Side-chain substitutions in a minibinder against a Treponema RelE/ParE toxin

The target is a type II toxin-antitoxin system RelE/ParE family toxin from Treponema.

Target sequence: MAYKVILSPEAINDIQNIYDYIAYEKQSVINAEAQLSRLQKEITQLDTLPNAFRLYPKEPWHSRGLRYFPIDNYLIFYTVDENNQTVNVLRVIGGQMDLSQIWK

Starting binder sequence: VITVELNFKEGDKSFFSLFISIRRIFFRSARDEEERRRLRRFISFVYQALQNESGDVKTAVYTSKKVKIKIIVTVEKNGDRFRVTLKKKKLKR

The predicted pose of the binder on its target:
């Protein structure tokens, strides 16, 4: 039985910023689309076994069930709502971001 | 006038296909950071509208007088399927 994977407004903005950086600042639409394709593949695979990835270690996020996994230079942060069988993708964070500022 | 039509089921994993199609329409018109920021907000609005759908037809319009374009996004729900039409028009002077 598969979970429904939902992108938050913040995750949508994160993904769009990643695209814009690669497409416009690195001047490669081909690489921008390839990055989004890899993100799509990994995010949609959360529809099966979403509890397999690690919990974020700091409170209150650990107790709130915040999970994450790496892809390329990014971390995908999400939560699982077992009652609705949904995965809520909250952020897509680049390696340059200070995680303590994001998860205060 | 460029027209792209996408059809997908509600909850379909093709939502990224929507992202890519919209970004392809916007690519050449989004040359400065402020225009890209406005486009990001517009695309976020369209995507969130799709996530909240129990309605029939919604139309969202992006207009840039600086680069003289208009982009029209129409979302039609038919049963458990969505038709998303993307039109790019050049504005008259």
């Amino acid at each position: 039985m598969a979970y429904k994977v939902i992108l938050s407004p913040e995750a949508i903005n994160d993904i769009q910023n990643i695209y814009d950086y690669i497409a416009y600042e690195k001047q490669s639409v081909i690489n921008a689309e390839a990055q989004l394709s890899r993100l799509q593949k990994e995010i949609t695979q959360l529809d099966t076994l979403p509890n397999a990835f690690r919990l974020y270690p700091k409170e209150p996020w650990h107790s709130r069930g915040l999970r994450y996994f790496p892809i390329d230079n990014y971390l995908i942060f999400y939560t699982v709502d077992e009652n609705n069988q949904t995965v809520n993708v909250l952020r897509v964070i680049g390696g340059q971001m200070d995680l303590s500022q994001i998860w205060k | 006038v460029i027209t792209v039509e996408l059809n997908f089921k509600e909850g379909d994993k093709s939502f990224f296909s929507l992202f890519i199609s919209i970004r392809r329409i916007f690519f050449r018109s989004a040359r400065d950071e402020e225009e890209r920021r406005r486009l990001r907000r517009f695309i976020s609005f369209v995507y969130q509208a799709l996530q909240n759908e129990s309605g029939d037809v919604k139309t969202a319009v992006y207009t840039s007088k600086k680069v003289k374009i208009k982009i029209i996004v129409t979302v039609e729900k038919n049963g458990d399927r969505f038709r998303v039409t993307l039109k790019k028009k050049k504005l008259k002077r």

All structures here are modelled, so every effect on binding should be read as a prediction and not a measurement.

The first step makes F8N in a binder loop, where the phenylalanine has no lasting contact with the target. The change seems to help predicted binding, and the variant becomes the current lead. The N8 backbone hydrogen-bonds to target K4, while binder D12 pairs its backbone with target V5 and rests against V5 and L7. Binder I20 loses target E33. The benefit may come from a repositioned loop.

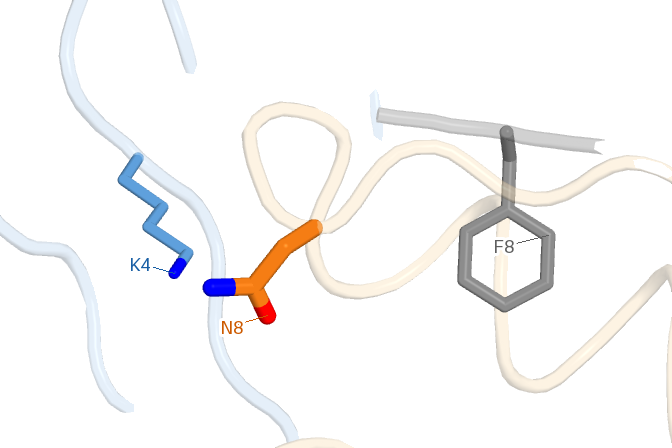
F8N beside target K4, with the old binder overlaid on the new pose, the old side chain gray, the new one orange and target residues blue. Each close-up shows one of several predicted models, with close polar atoms joined by dashes; the text goes by what most predictions agree on, which may be fewer bonds.

Next, R23L replaces a first-helix arginine that lies against target Y19, forms a salt bridge with D20 and hydrogen-bonds to Y24. Predicted affinity is severely compromised, and the arginine stays. Leucine keeps only the Y19 contact, suggesting that nonpolar packing cannot replace the polar interactions.

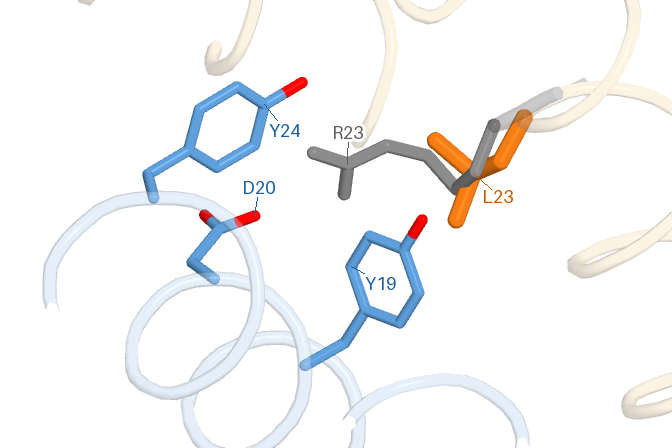
R23L with target Y19, D20 and Y24.

In the binder's second helix, R36Y replaces an arginine resting against target D20 and Y24. The variant is predicted to be far looser than the current lead and is set aside. It cannot be placed reliably on the target, so contacts offer no explanation, although losing a positive charge near D20 may matter.

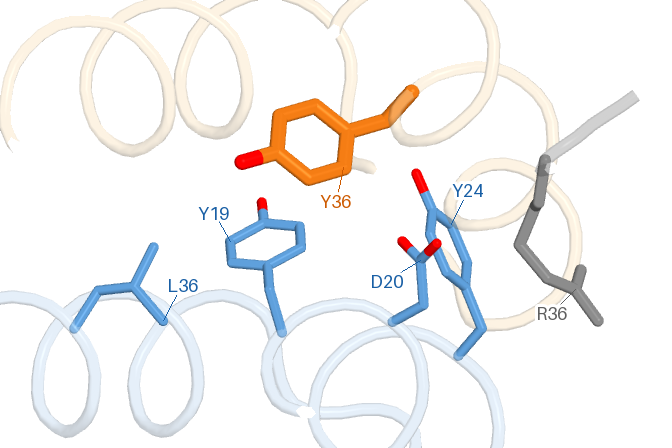
R36Y overlaid on the earlier design's pose, with target Y19, D20, Y24 and L36.

Further along that helix, S44V removes a hydroxyl that hydrogen-bonds to target Q16. Once it is made, the modelled interaction is strengthened, and valine is carried forward. V44 meets target I12, plausibly a better partner for a nonpolar side chain. Binder F16, I20 and R23 gain contacts with target L7, E33 and Q16, respectively, while binder D12 leaves target V5 and L7.

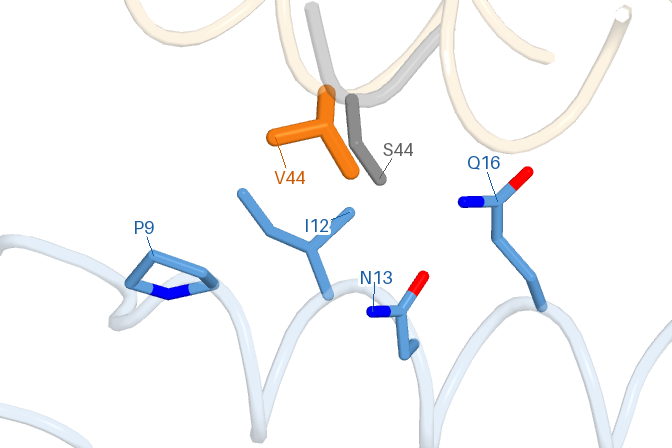
S44V with target P9, I12, N13 and Q16.

F27H alters a first-helix residue that sits against target Y24 and V29 and hydrogen-bonds to Y24 through its backbone. The variant shows essentially unchanged predicted binding and is not adopted. Histidine keeps these contacts, probably because it also presents a flat aromatic ring.

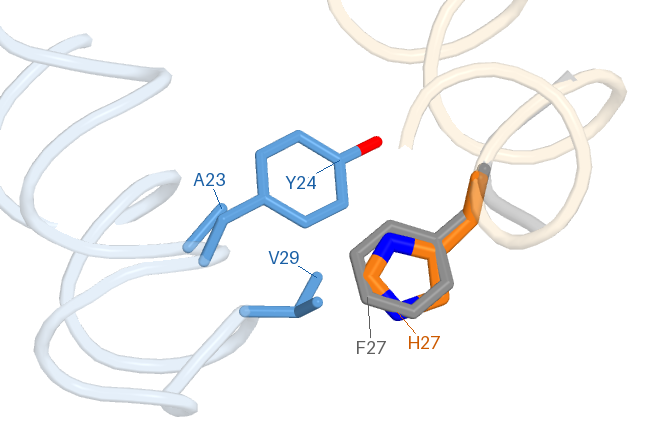
F27H with target A23, Y24 and V29.

F27L exchanges the same ring, still against target Y24 and V29, for a branched aliphatic group. Placed in the current lead, it shifts predicted binding sharply for the worse and is dropped. L27 finds no stable partner, and binder F19, I20 and R31 lose target Y19, E33 and Y24, respectively. Ring shape appears to matter more here than hydrophobicity alone.

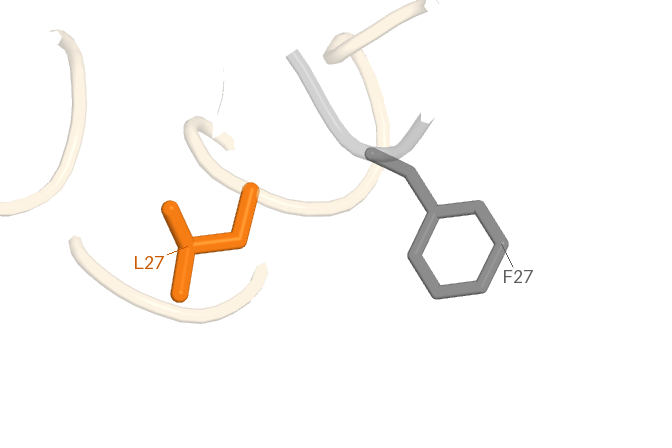
F27L with the old binder overlaid on the new pose and no target residue near enough to draw.

K13E reverses the charge of a first-helix residue that only grazes target Q40 and T44. The change seems to do nothing to predicted binding, so lysine remains. E13 just brushes Q40, presumably too lightly for its charge to count.

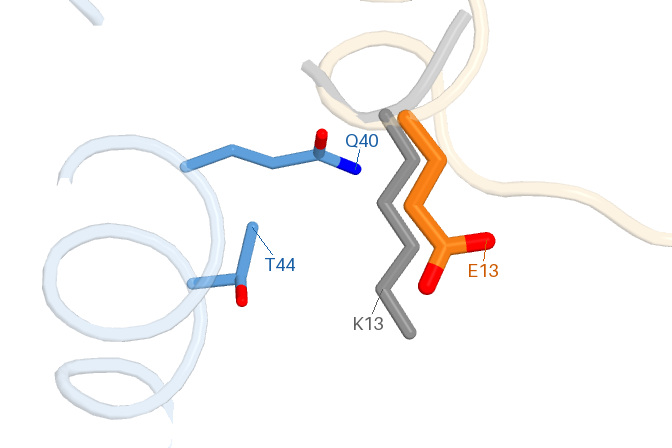
K13E with target Q40 and T44.

R23L is now tried with V44 present, where the arginine contacts target Q16, Y19 and D20. Computed affinity falls steeply, and the current lead stands. Leucine lies against target L36 instead, while binder F15, F19 and I20 lose target L7, Y19 and E33, respectively. The arginine may help hold the whole helix in position.

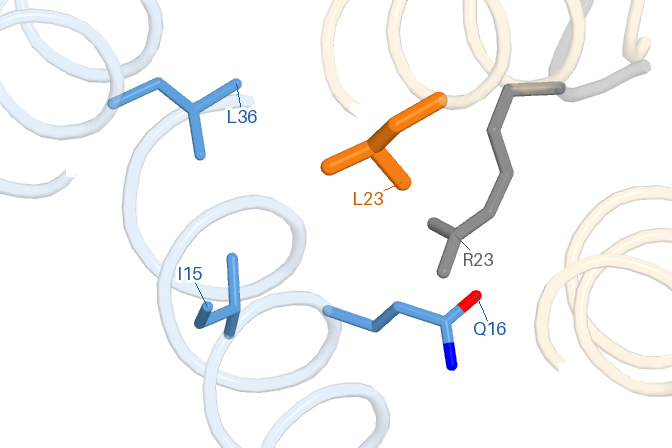
R23L with target I15, Q16 and L36, the old binder overlaid on the new pose.

The next step combines K9R, at a loop position without a regular target partner, and D12L, at a first-helix position that skims target V5 and T44. The pair is predicted to bind more tightly and becomes the current lead. R9 remains unengaged, but L12 settles among target V5, L7, I43 and T44, a largely nonpolar patch that should suit leucine better than a carboxylate. Binder R40 also gains hydrogen bonds to the target backbone at N13 and Q16, though binder F16 loses target L7 and binder R23 loses target Q16. The contacts point to D12L, but neither substitution is tested alone.

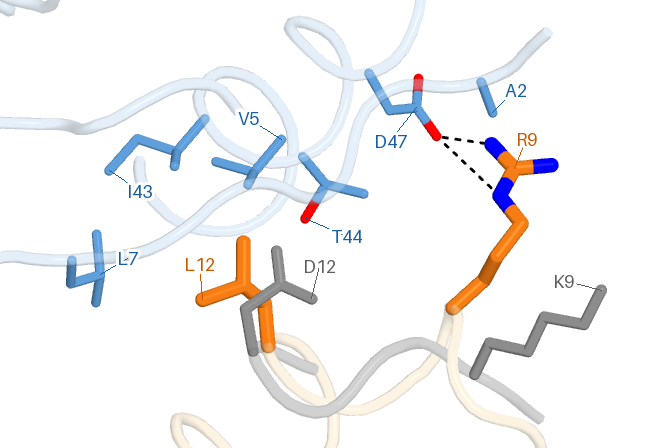
D12L and K9R with target A2, V5, L7, I43, T44 and D47.

In this new background, R23L removes an arginine touching target Y19 and paired with D20. Once it is made, the predicted interaction is undermined, and it is not kept. Leucine reaches target Q16 and Y19, but the salt bridge is gone and binder R40 loses some hydrogen bonding, which together probably outweigh the new packing.

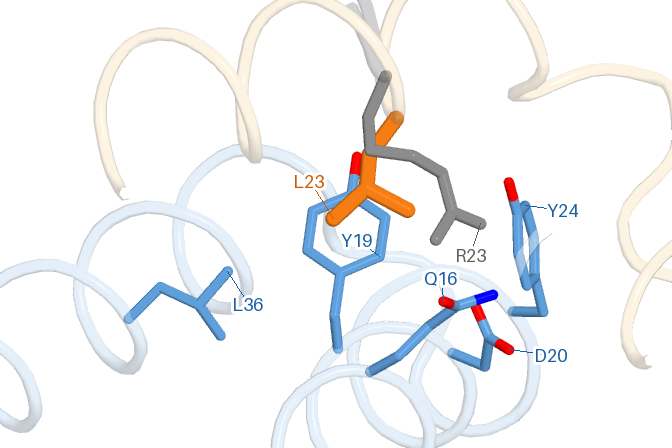
R23L with target Q16, Y19, D20, Y24 and L36.

F27H is revisited with the phenylalanine now against target A23, Y24 and V29. The variant shows about the same modelled binding, and F27 stays. Histidine retains Y24, V29 and the backbone hydrogen bond, suggesting that the A23 contact is dispensable.

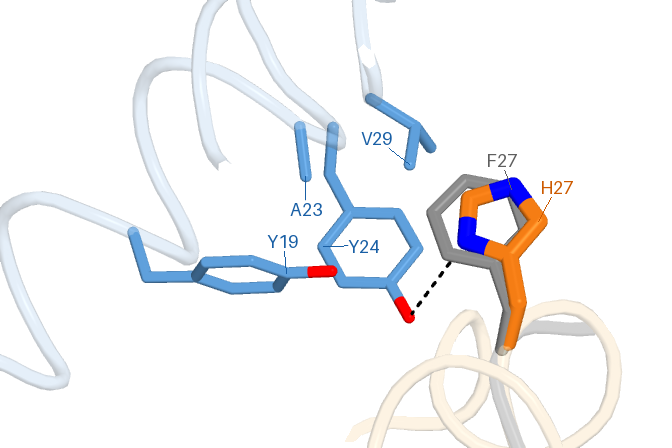
F27H with target Y19, A23, Y24 and V29.

R23A cuts the arginine that meets target Y19 and D20 down to a methyl group. In the current lead, it shifts predicted binding very unfavorably and is discarded. Alanine still touches Y19 but cannot pair with D20, and binder F27 and R40 both lose hydrogen bonds. As with leucine, the missing charged group is a likely cause.

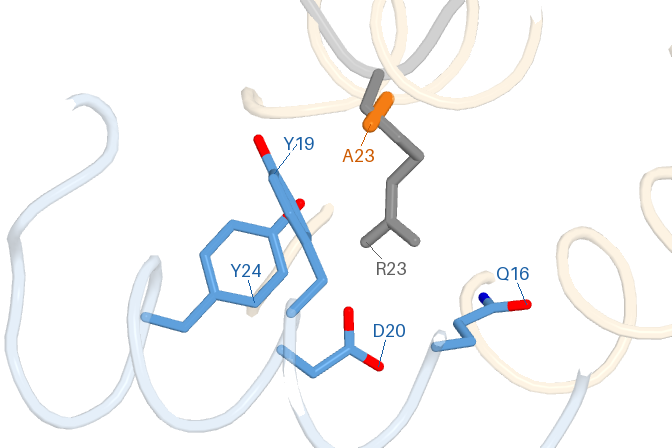
R23A with target Q16, Y19, D20 and Y24.

V57E puts a charge on a binder loop residue that has no persistent target contact. The change seems to leave predicted binding alone and is not retained. Glutamate likewise finds no partner, as expected outside the interface.

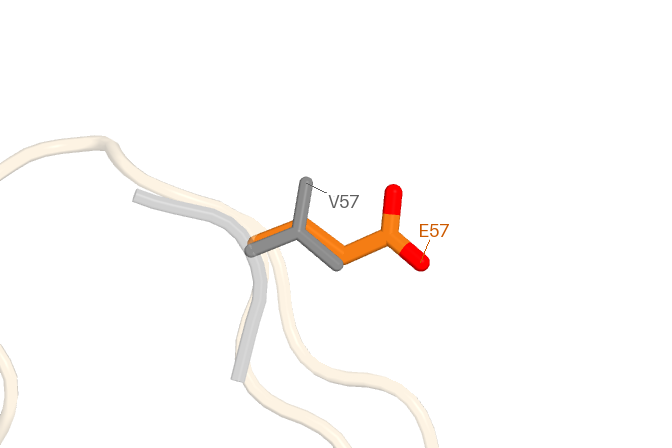
V57E, with no target residue near enough to draw.

V61T adds a hydroxyl in the binder's second strand, where valine does not engage the target. Predicted affinity is essentially unaltered, and valine stays. Threonine makes no steady contact either, and binder R40 loses its bond to the target Q16 backbone at no apparent cost.

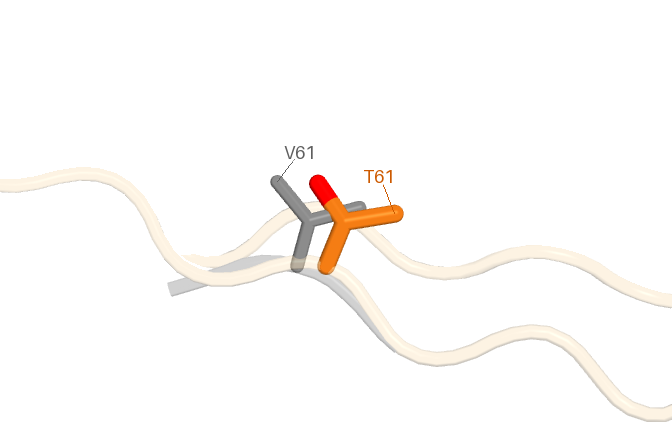
V61T, with no target residue within drawing range.

R9N replaces the loop arginine introduced earlier, which has no settled contact with the target. In the model, the variant is probably indistinguishable from the current lead, which keeps R9. Asparagine is equally unengaged. Arginine thus appears unnecessary here, indirectly supporting L12 as the source of the earlier gain.

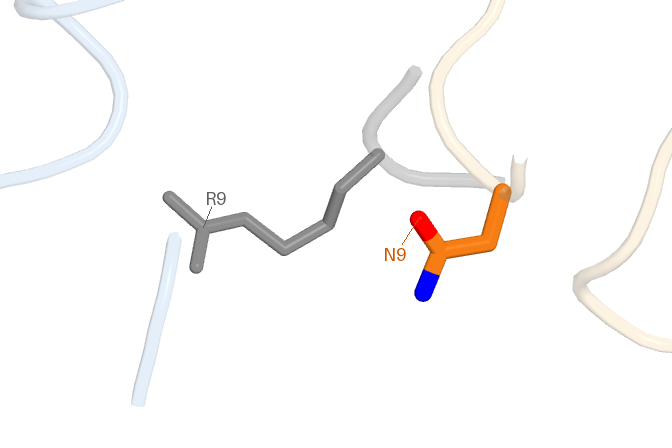
R9N with the old binder overlaid on the new pose and no target residue close enough to show.

F19L removes a first-helix ring lying against target Q16, Y19 and L36. Once it is made, the computed interaction is preserved, and the current lead is unchanged. Leucine holds only L36, but binder R23, A30 and V44 pick up target Q16, Y24 and I12, respectively, perhaps offsetting the loss.

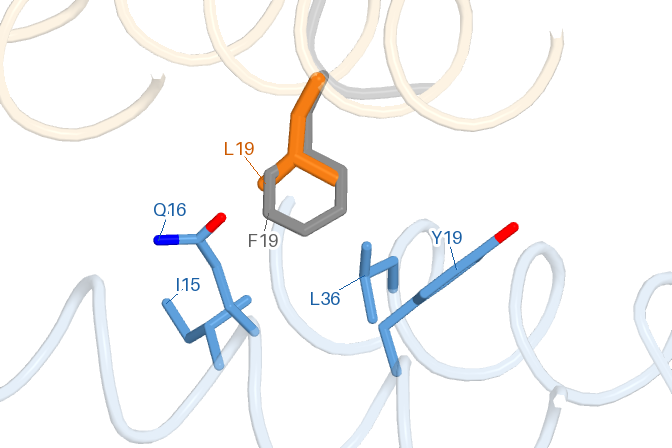
F19L with target I15, Q16, Y19 and L36.

R40K changes a second-helix arginine that hydrogen-bonds to target N13, Q16 and N17 and forms a salt bridge with D20. The variant shows comparable predicted binding and is not taken up. Lysine gives up the bonds to the target backbone but keeps the other contacts with Q16, N17 and D20, so a long cationic side chain may suffice.

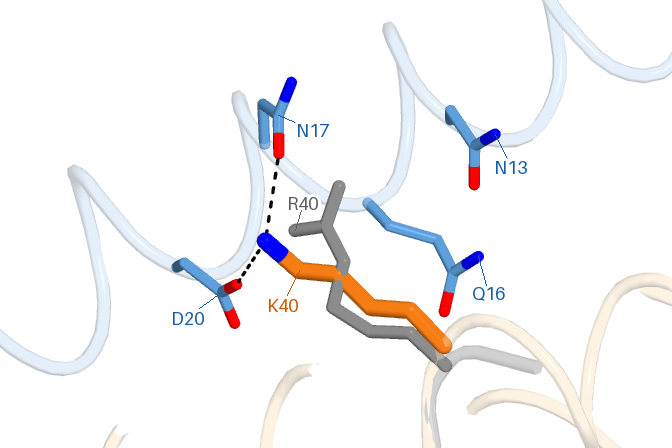
R40K with target N13, Q16, N17 and D20.

K13Y introduces a ring where the binder's lysine now leans on target Q40. Placed in the current lead, it leaves predicted binding where it was and is not carried forward. Tyrosine also rests on Q40, consistent with a tolerant position at the rim of the interface.

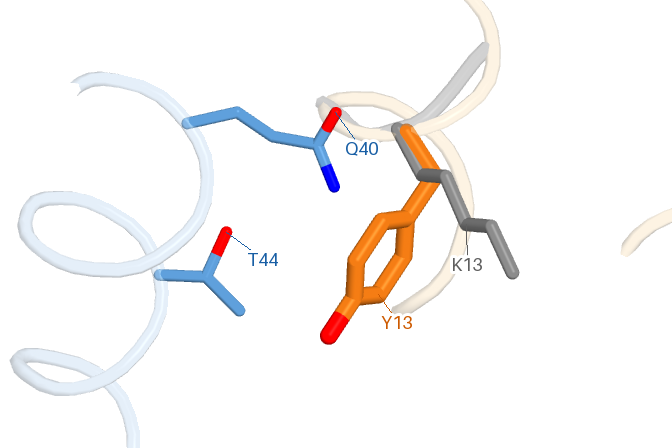
K13Y with target Q40 and T44.

R23L and F27H are then combined, replacing the arginine at target Y19 and D20 and the phenylalanine at target A23, Y24 and V29. The pair seems to hurt predicted binding badly and is rejected. H27 keeps Y24 and V29, but L23 touches only Y19, and binder F19 and R31 lose packing. Given the single substitutions, R23L is the likely cause.

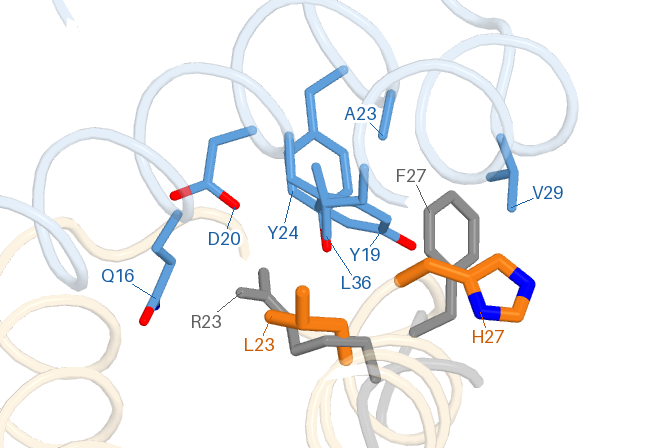
F27H and R23L with target Q16, Y19, D20, A23, Y24, V29 and L36.

The best design overall carries F8N, K9R, D12L and S44V. It is predicted to bind far better than the starting design, and its interface is modelled with confidence.

Final binder sequence: VITVELNNREGLKSFFSLFISIRRIFFRSARDEEERRRLRRFIVFVYQALQNESGDVKTAVYTSKKVKIKIIVTVEKNGDRFRVTLKKKKLKR

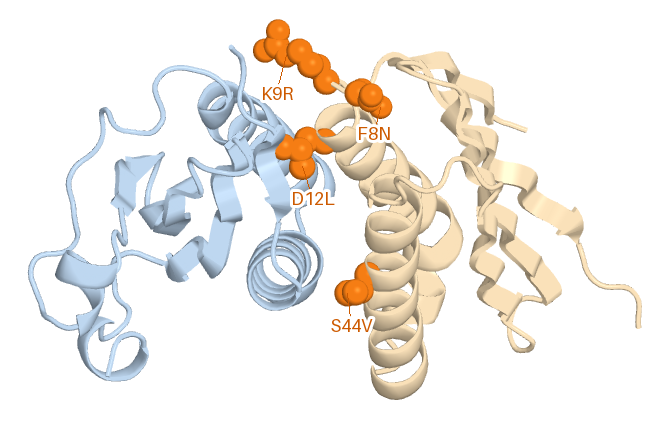
The whole final complex, with the target pale blue, the binder pale orange and side chains that differ from the start as orange spheres.

The predictions favor a binder whose two helices combine nonpolar packing with positive charge around target D20. Binder R23 and R40 form salt bridges to that residue, and R36 lies beside it. Lysine serves at position 40, whereas leucine or alanine at 23 and tyrosine at 36 are best avoided. Binder position 27 calls for a flat ring against target Y24 and V29, with phenylalanine and histidine both accepted and leucine strongly disfavored.

At the other end of the site, the models favor leucine at binder position 12, facing target V5, L7, I43 and T44, although it was introduced only alongside K9R. They also prefer asparagine to phenylalanine at 8 and valine to serine at 44, even though neither keeps a steady contact in the final complex. Binder F15, F16 and Y47 cover the nonpolar surface formed by target L7, I12, I15 and L36, and binder R24 and E53 pair with target E33 and K4, but these positions remain untested. The substitutions tried at binder positions 13, 19, 57 and 61, like R9N, make little predicted difference.